Interviewer: The target is the serine/threonine-protein kinase RsbW from Pseudonocardia: MTAEPNTTEPWLSLVVDASPALLAVVRGGIEAWLRNLRWRPEDIAPVVSAVSEAAGNAMEHAYRTEEPGTVTVDLAVERTSAGRRVCVEVSDRGSWRPAGSEPGRGNGIALMSALMAEVRVDARPEGTTVHLCSPWLHPG

The starting design is a 78-residue minibinder: QYSKEEAAEEIIELILKEIIDYFSEEDDLDPDDIEVEIEIEDDDDDDDDDIEVSLYFTLPDGSGFAEFRFNLPPDDDD

Predicted starting complex, target first:
């Protein structure tokens, strides 16, 4: 008897150039993937919106550096007897500037927190990782 | 059309449609110039019926701009 179960839940990994034009590709890919998994539109929209906010911020950070960067979006479905949810990790390797506050930072964390059940941001000088999880959705 | 490979093709077509539709709105890009490379890996070794699919998208200048990877887990009909 193996100690680890087969982890065969659906996952999706996207890597895109950190270009604002490619944000639509990120949204489209996630939407297509969730529709194939038979997620309802009302459950897809909050995920796409929260990830769009995180990825858009990541693209802005990488766009401000001189080197082309990438944004990575990793999504995984978690399932229990109580239901399923999707958890997302958005990562970049852009340079964050700790000196001086960034003017005009919007309500990105507040928006993501209004849309997702879990939000955590790990911002470091060498890159930022945003962790998001949807609410648990009951089967059906 | 019941194989996992056929299911992968349906998902790939949806992803392609989204990308092509987006790039069709750009003035300087012809959707026919976007190159896609698709890899399907069947890494079943006993307990793992997963199929992994990778898509690599390249602009006309040869630069890669997007990569998608996903699995098709052992899913039932429902």

How does it sit?

Designer: Its first helix lies along the target's helix from Ala21 to Asn36, and its third strand pairs with the target's strand from Trp11 to Asp17. All structures and outcomes here are computed, and no binding has been measured.

Interviewer: One mutant changes the binder's tyrosine 22 to phenylalanine, arginine 69 to proline and phenylalanine 70 to leucine. The originals touch target Ala21, Trp11 and Ser13, and Leu12, respectively. What is the expected effect?

Designer: Much weaker predicted binding. The pose shifts, and Leu70 only grazes target Leu12. Proline lacks an amide hydrogen, which probably explains the lost backbone bond to target Ser13.

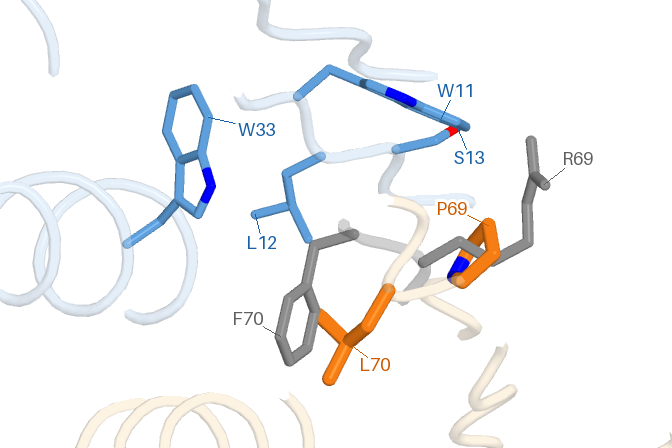
Arginine 69 to proline and phenylalanine 70 to leucine near target Trp11, Leu12 and Ser13, with old side chains gray, new ones orange and the target blue. The close-ups each come from a single predicted structure, whose polar contacts are dashed; the discussion ignores those that don't recur across predictions.

Interviewer: Take glutamate 52 to leucine, phenylalanine 70 to serine and asparagine 71 to valine. Glu52 and Asn71 touch target Trp11, and Phe70 touches Leu12. How does binding change?

Designer: Predicted binding improves, making this the incumbent, our best so far. In a shifted pose, Ser70 hydrogen-bonds to target Trp33 and Trp11's backbone. Leu52 and Val71 plausibly suit Trp11's nonpolar ring, though no mutation is isolated.

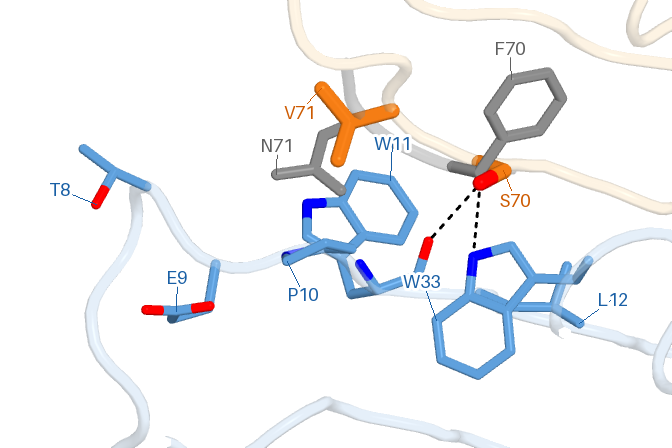
Asparagine 71 to valine and phenylalanine 70 to serine near target Trp11, Leu12 and Trp33.

Interviewer: Glu67 and Arg69 pair with the target's backbone at Val15 and Ser13. Do glutamate 67 to aspartate and arginine 69 to histidine weaken binding?

Designer: Yes, greatly, in the prediction. No reliable pose emerges. Aspartate favors strands poorly, which may unsettle the pairing.

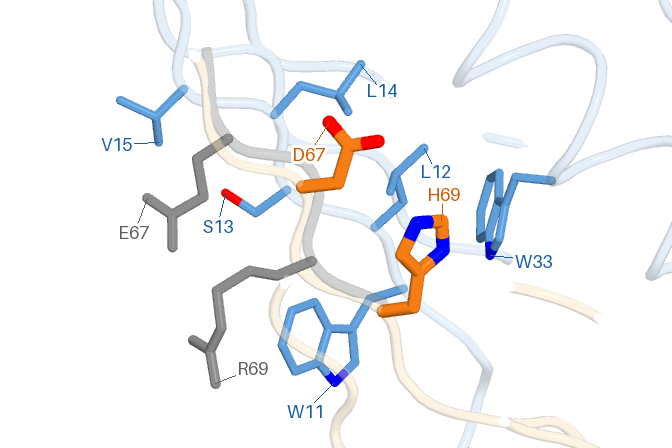
Arginine 69 to histidine and glutamate 67 to aspartate near target Ser13 and Val15.

Interviewer: Suppose we swap phenylalanine 57 to glutamine and leucine 72 to aspartate. Phe57 rests on target Val25, and Leu72 brushes Asn36. An upgrade?

Designer: No, a steep predicted downgrade, with the binder's placement uncertain. Losing two hydrophobic side chains may loosen its core or interface.

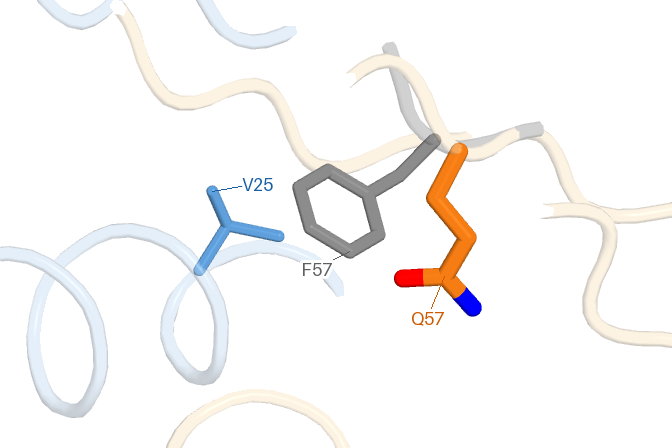
Phenylalanine 57 to glutamine near target Val25, with the mutant laid onto the earlier pose.

Interviewer: Leu14 touches target Ala32 and Asn36, and Phe65 bonds to Asp17 through its backbone. What should leucine 14 to serine and phenylalanine 65 to methionine do?

Designer: They are expected to enhance binding, and this becomes the incumbent. Ser14 hydrogen-bonds to target Asn36, perhaps suiting that polar partner better, while Met65 keeps the backbone bonds. The binder's Tyr22 also gains a bond to target Glu31.

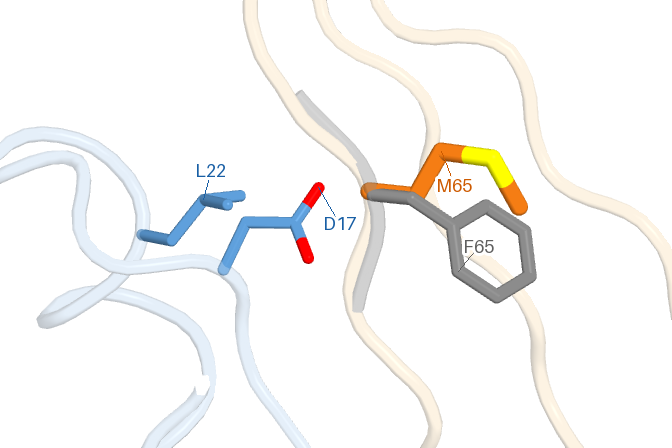
Phenylalanine 65 to methionine near target Asp17 and Leu22.

Interviewer: Tyr22 also covers target Ala24, Arg27 and Gly28, and Ser70 bonds to Trp11's backbone. How do tyrosine 22 to histidine and serine 70 to phenylalanine change things?

Designer: They sharply erode predicted binding. His22 retains tyrosine's contacts. Phe70 reaches target Trp33 but has no hydroxyl, and losing the Trp11 bond may contribute.

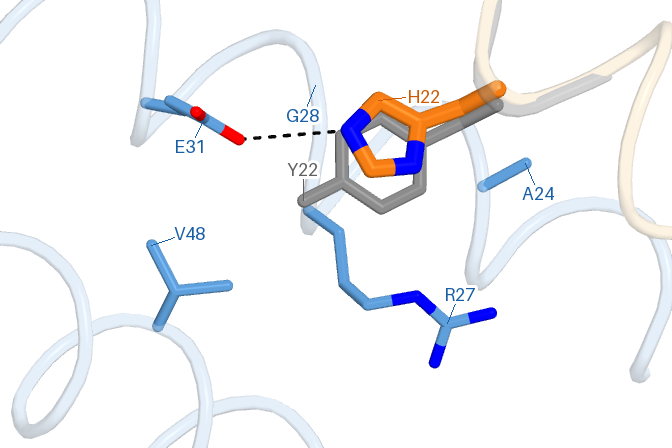
Tyrosine 22 to histidine near target Ala24, Arg27, Gly28 and Glu31.

Interviewer: Do glutamate 18 to valine, tyrosine 22 to tryptophan and phenylalanine 57 to leucine weaken binding? Glu18 forms a salt bridge with target Arg35, and the rings lie on the same helix.

Designer: Yes, severely, as modelled. Trp22 keeps its predecessor's contacts, but the salt bridge goes and Leu57 scarcely reaches target Val25. Either loss could matter.

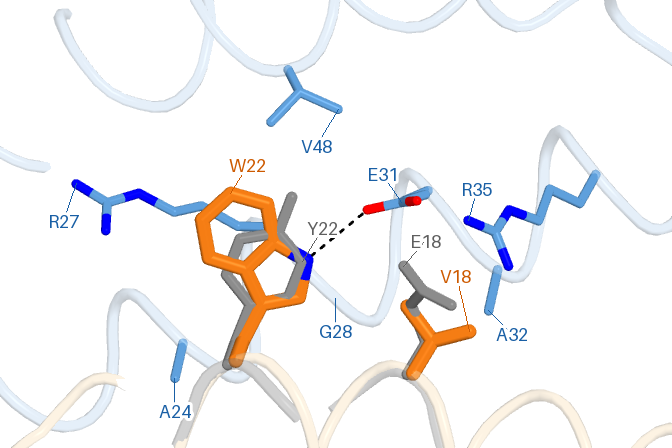
Tyrosine 22 to tryptophan and glutamate 18 to valine near target Arg27, Glu31 and Arg35.

Interviewer: Would isoleucine 15 to leucine, isoleucine 19 to methionine and phenylalanine 23 to glutamine be an upgrade? The originals cover the target helix from Leu22 to Ala32.

Designer: No, a large predicted downgrade. Leu15 still meets target Ala32, but Met19 loses Gly28 and Gln23 makes only glancing contact. This nonpolar patch probably needs close hydrophobic packing.

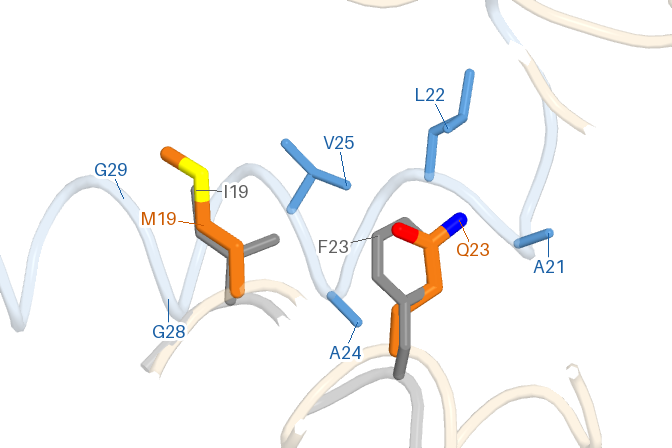
Isoleucine 19 to methionine and phenylalanine 23 to glutamine near target Leu22, Val25 and Gly28.

Interviewer: What about glutamate 18 to asparagine, glutamate 67 to isoleucine and valine 71 to asparagine? Glu18 lies between target Glu31 and Arg35, Glu67 pairs with Val15, and Val71 touches Trp11.

Designer: Little effect is expected, so the incumbent stays. Asn18 bonds to target Glu31 and Gly28's backbone, perhaps offsetting the lost salt bridge while removing a like-charge repulsion. Ile67 keeps the pairing, and Asn71 bonds to the target's backbone.

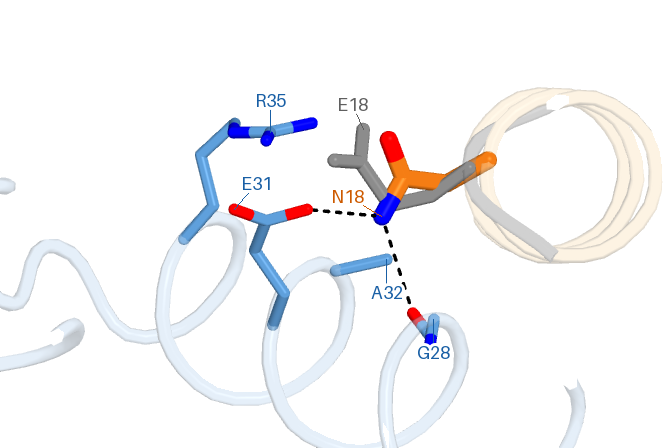
Glutamate 18 to asparagine near target Gly28, Glu31 and Arg35.

Interviewer: How does serine 70 to phenylalanine change binding alongside aspartate 75 to asparagine? Ser70 holds target Trp11's backbone, while Asp75 has no lasting contact.

Designer: It erodes predicted binding. Phe70 again trades that bond for packing on target Trp33. Asn75 makes no stable contact either, so position 70 is the likelier cause.

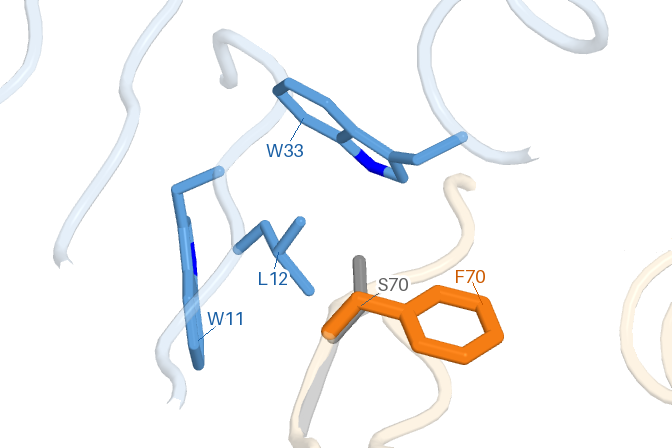
Serine 70 to phenylalanine near target Trp11, Leu12 and Trp33.

Interviewer: Do isoleucine 19 to tyrosine, methionine 65 to lysine and phenylalanine 68 to tryptophan weaken binding? Ile19 and Phe68 both touch target Gly29, and Met65 pairs with Asp17.

Designer: Yes, predicted binding falls steeply. Lys65 keeps the pairing and Trp68 adds target Trp33, but Tyr19 loses Gly28 and Gly29, and the binder's Ser14 releases target Asn36. Larger rings may push the helices apart.

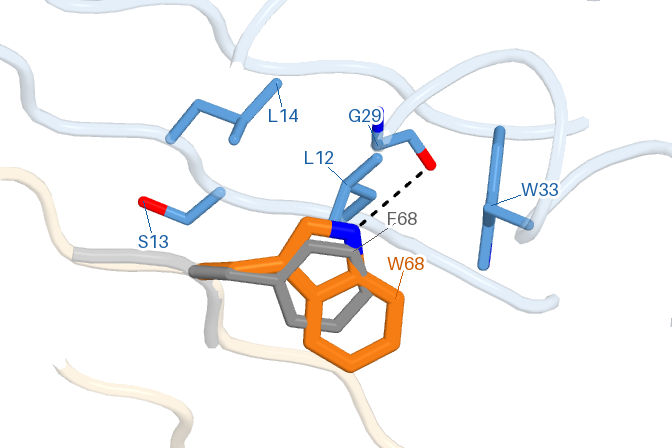
Phenylalanine 68 to tryptophan near target Leu12, Leu14, Gly29 and Trp33.

Interviewer: Suppose leucine 29 to glycine, alanine 66 to isoleucine and arginine 69 to valine. Leu29 skims target Ala21, Ala66 nestles against Val16, Leu22 and Val25, and Arg69 pairs with Ser13. An upgrade?

Designer: No, a major predicted downgrade. Gly29 loses contact, Ile66 moves to target Leu14, and Val69 pairs with Trp11. The strand seems to slip, possibly because isoleucine overfills alanine's site.

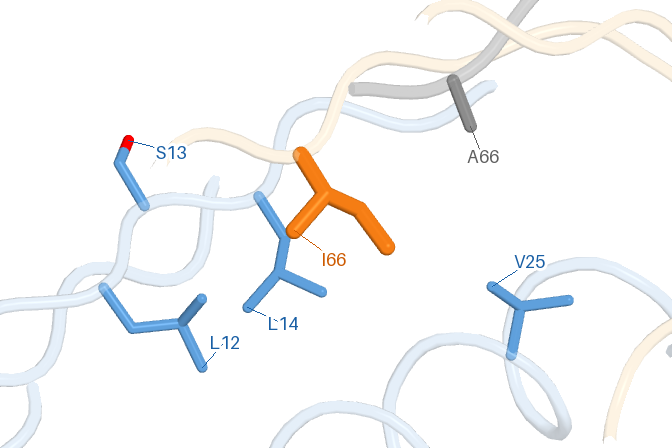
Alanine 66 to isoleucine near target Leu14 and Val25, with the old binder laid onto the new pose.

Interviewer: What is expected from glutamate 67 to tyrosine and arginine 69 to threonine, which currently pair with target Val15 and Ser13?

Designer: Greatly diminished binding is predicted. The pose shifts: Tyr67 meets target Leu12, Leu14 and Gly29, Thr69 bonds to Trp11's backbone, and the binder's Gly64 takes over Asp17. Tyrosine may be claiming Phe68's site, pulling the strand out of register.

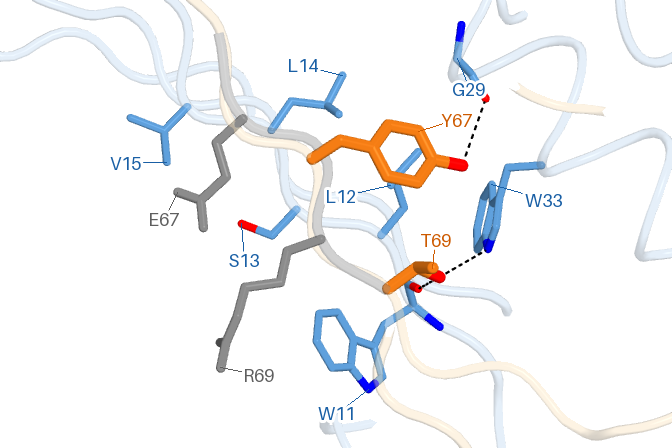
Glutamate 67 to tyrosine and arginine 69 to threonine near target Trp11, Leu12, Leu14 and Gly29.

Interviewer: How do arginine 69 to lysine and aspartate 78 to asparagine change binding? Arg69 pairs with target Ser13, and Asp78 has no regular partner.

Designer: They leave predicted binding about as is, and the incumbent stands. Lys69 keeps the pairing and touches target Trp11, while Asn78 stays free. Another long, positive side chain apparently serves.

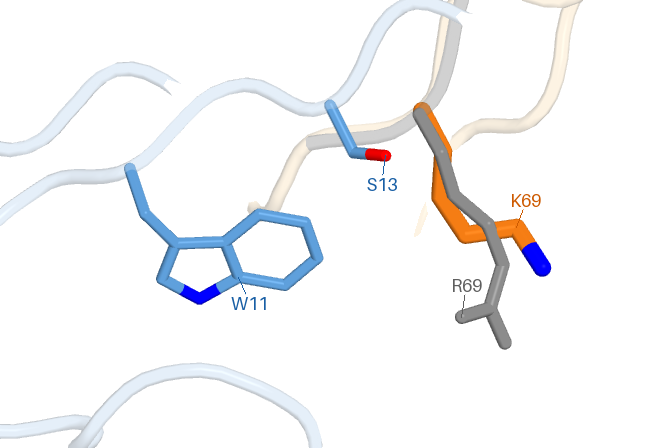
Arginine 69 to lysine near target Trp11 and Ser13.

Interviewer: Do alanine 66 to valine and phenylalanine 68 to tyrosine weaken binding? Ala66 faces target Val16, Leu22 and Val25, and Phe68 faces Leu12, Leu14 and Gly29.

Designer: Yes, drastically in the model, which finds no dependable pose. These nonpolar sites may lack room for extra methyls or a hydroxyl.

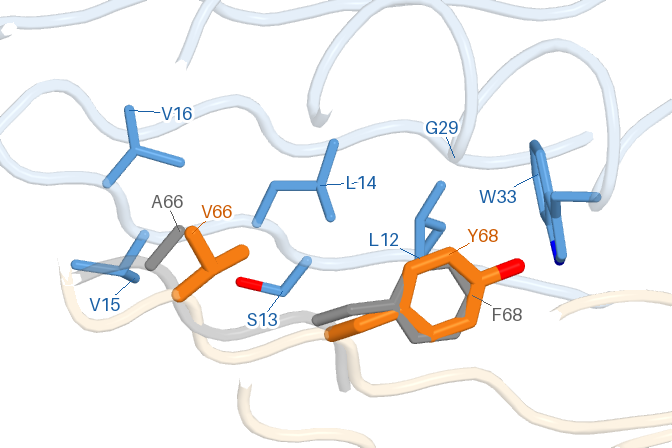
Phenylalanine 68 to tyrosine and alanine 66 to valine near target Leu12, Leu14 and Val16.

Interviewer: Would isoleucine 15 to phenylalanine and alanine 66 to arginine be an upgrade? Ile15 touches target Ala32, and Ala66 sits in its hydrophobic recess.

Designer: No, a large predicted downgrade, without a trustworthy pose. Burying a bulky charge at 66 is probably costly, though Phe15 may also crowd the helix.

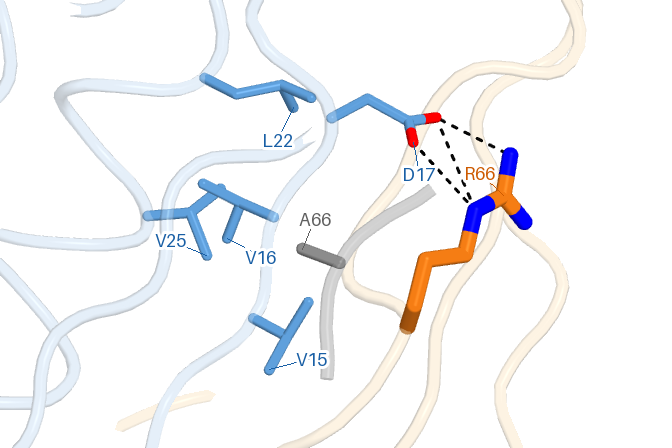
Alanine 66 to arginine near target Val16, Leu22 and Val25.

Interviewer: Which design comes out best?

Designer: The one carrying Ser14, Leu52, Met65, Ser70 and Val71. It is predicted to bind far better than the start, with a confidently modelled interface: QYSKEEAAEEIIESILKEIIDYFSEEDDLDPDDIEVEIEIEDDDDDDDDDILVSLYFTLPDGSGMAEFRSVLPPDDDD

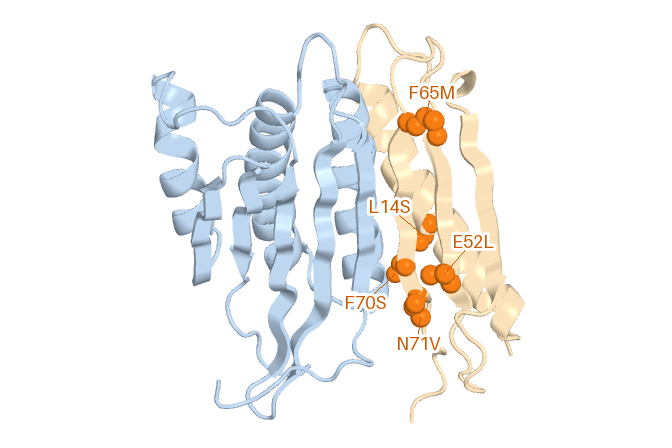
The final complex, with the target pale blue, the binder pale orange and side chains that differ from the start as orange spheres.

Interviewer: What does this target want?

Designer: The predictions favor a binder strand, positions 65 to 71, paired in register with the target's Trp11 to Asp17. It suits tiny Ala66, hydrophobic Phe68, arginine or lysine at 69, and small, polar Ser70, with Leu52 nearby on target Trp11.

Against the target helix, they favor the binder's hydrophobic Ile15, Ile19, Phe23 and Phe57, with Ser14, Tyr22 and glutamate or asparagine at 18 meeting polar partners. Because mutations come in groups, individual roles remain inferences. The predictions argue against extra bulk at 19, 66, 68 or 70, polar replacements at 23 or 57, and proline in the pairing strand.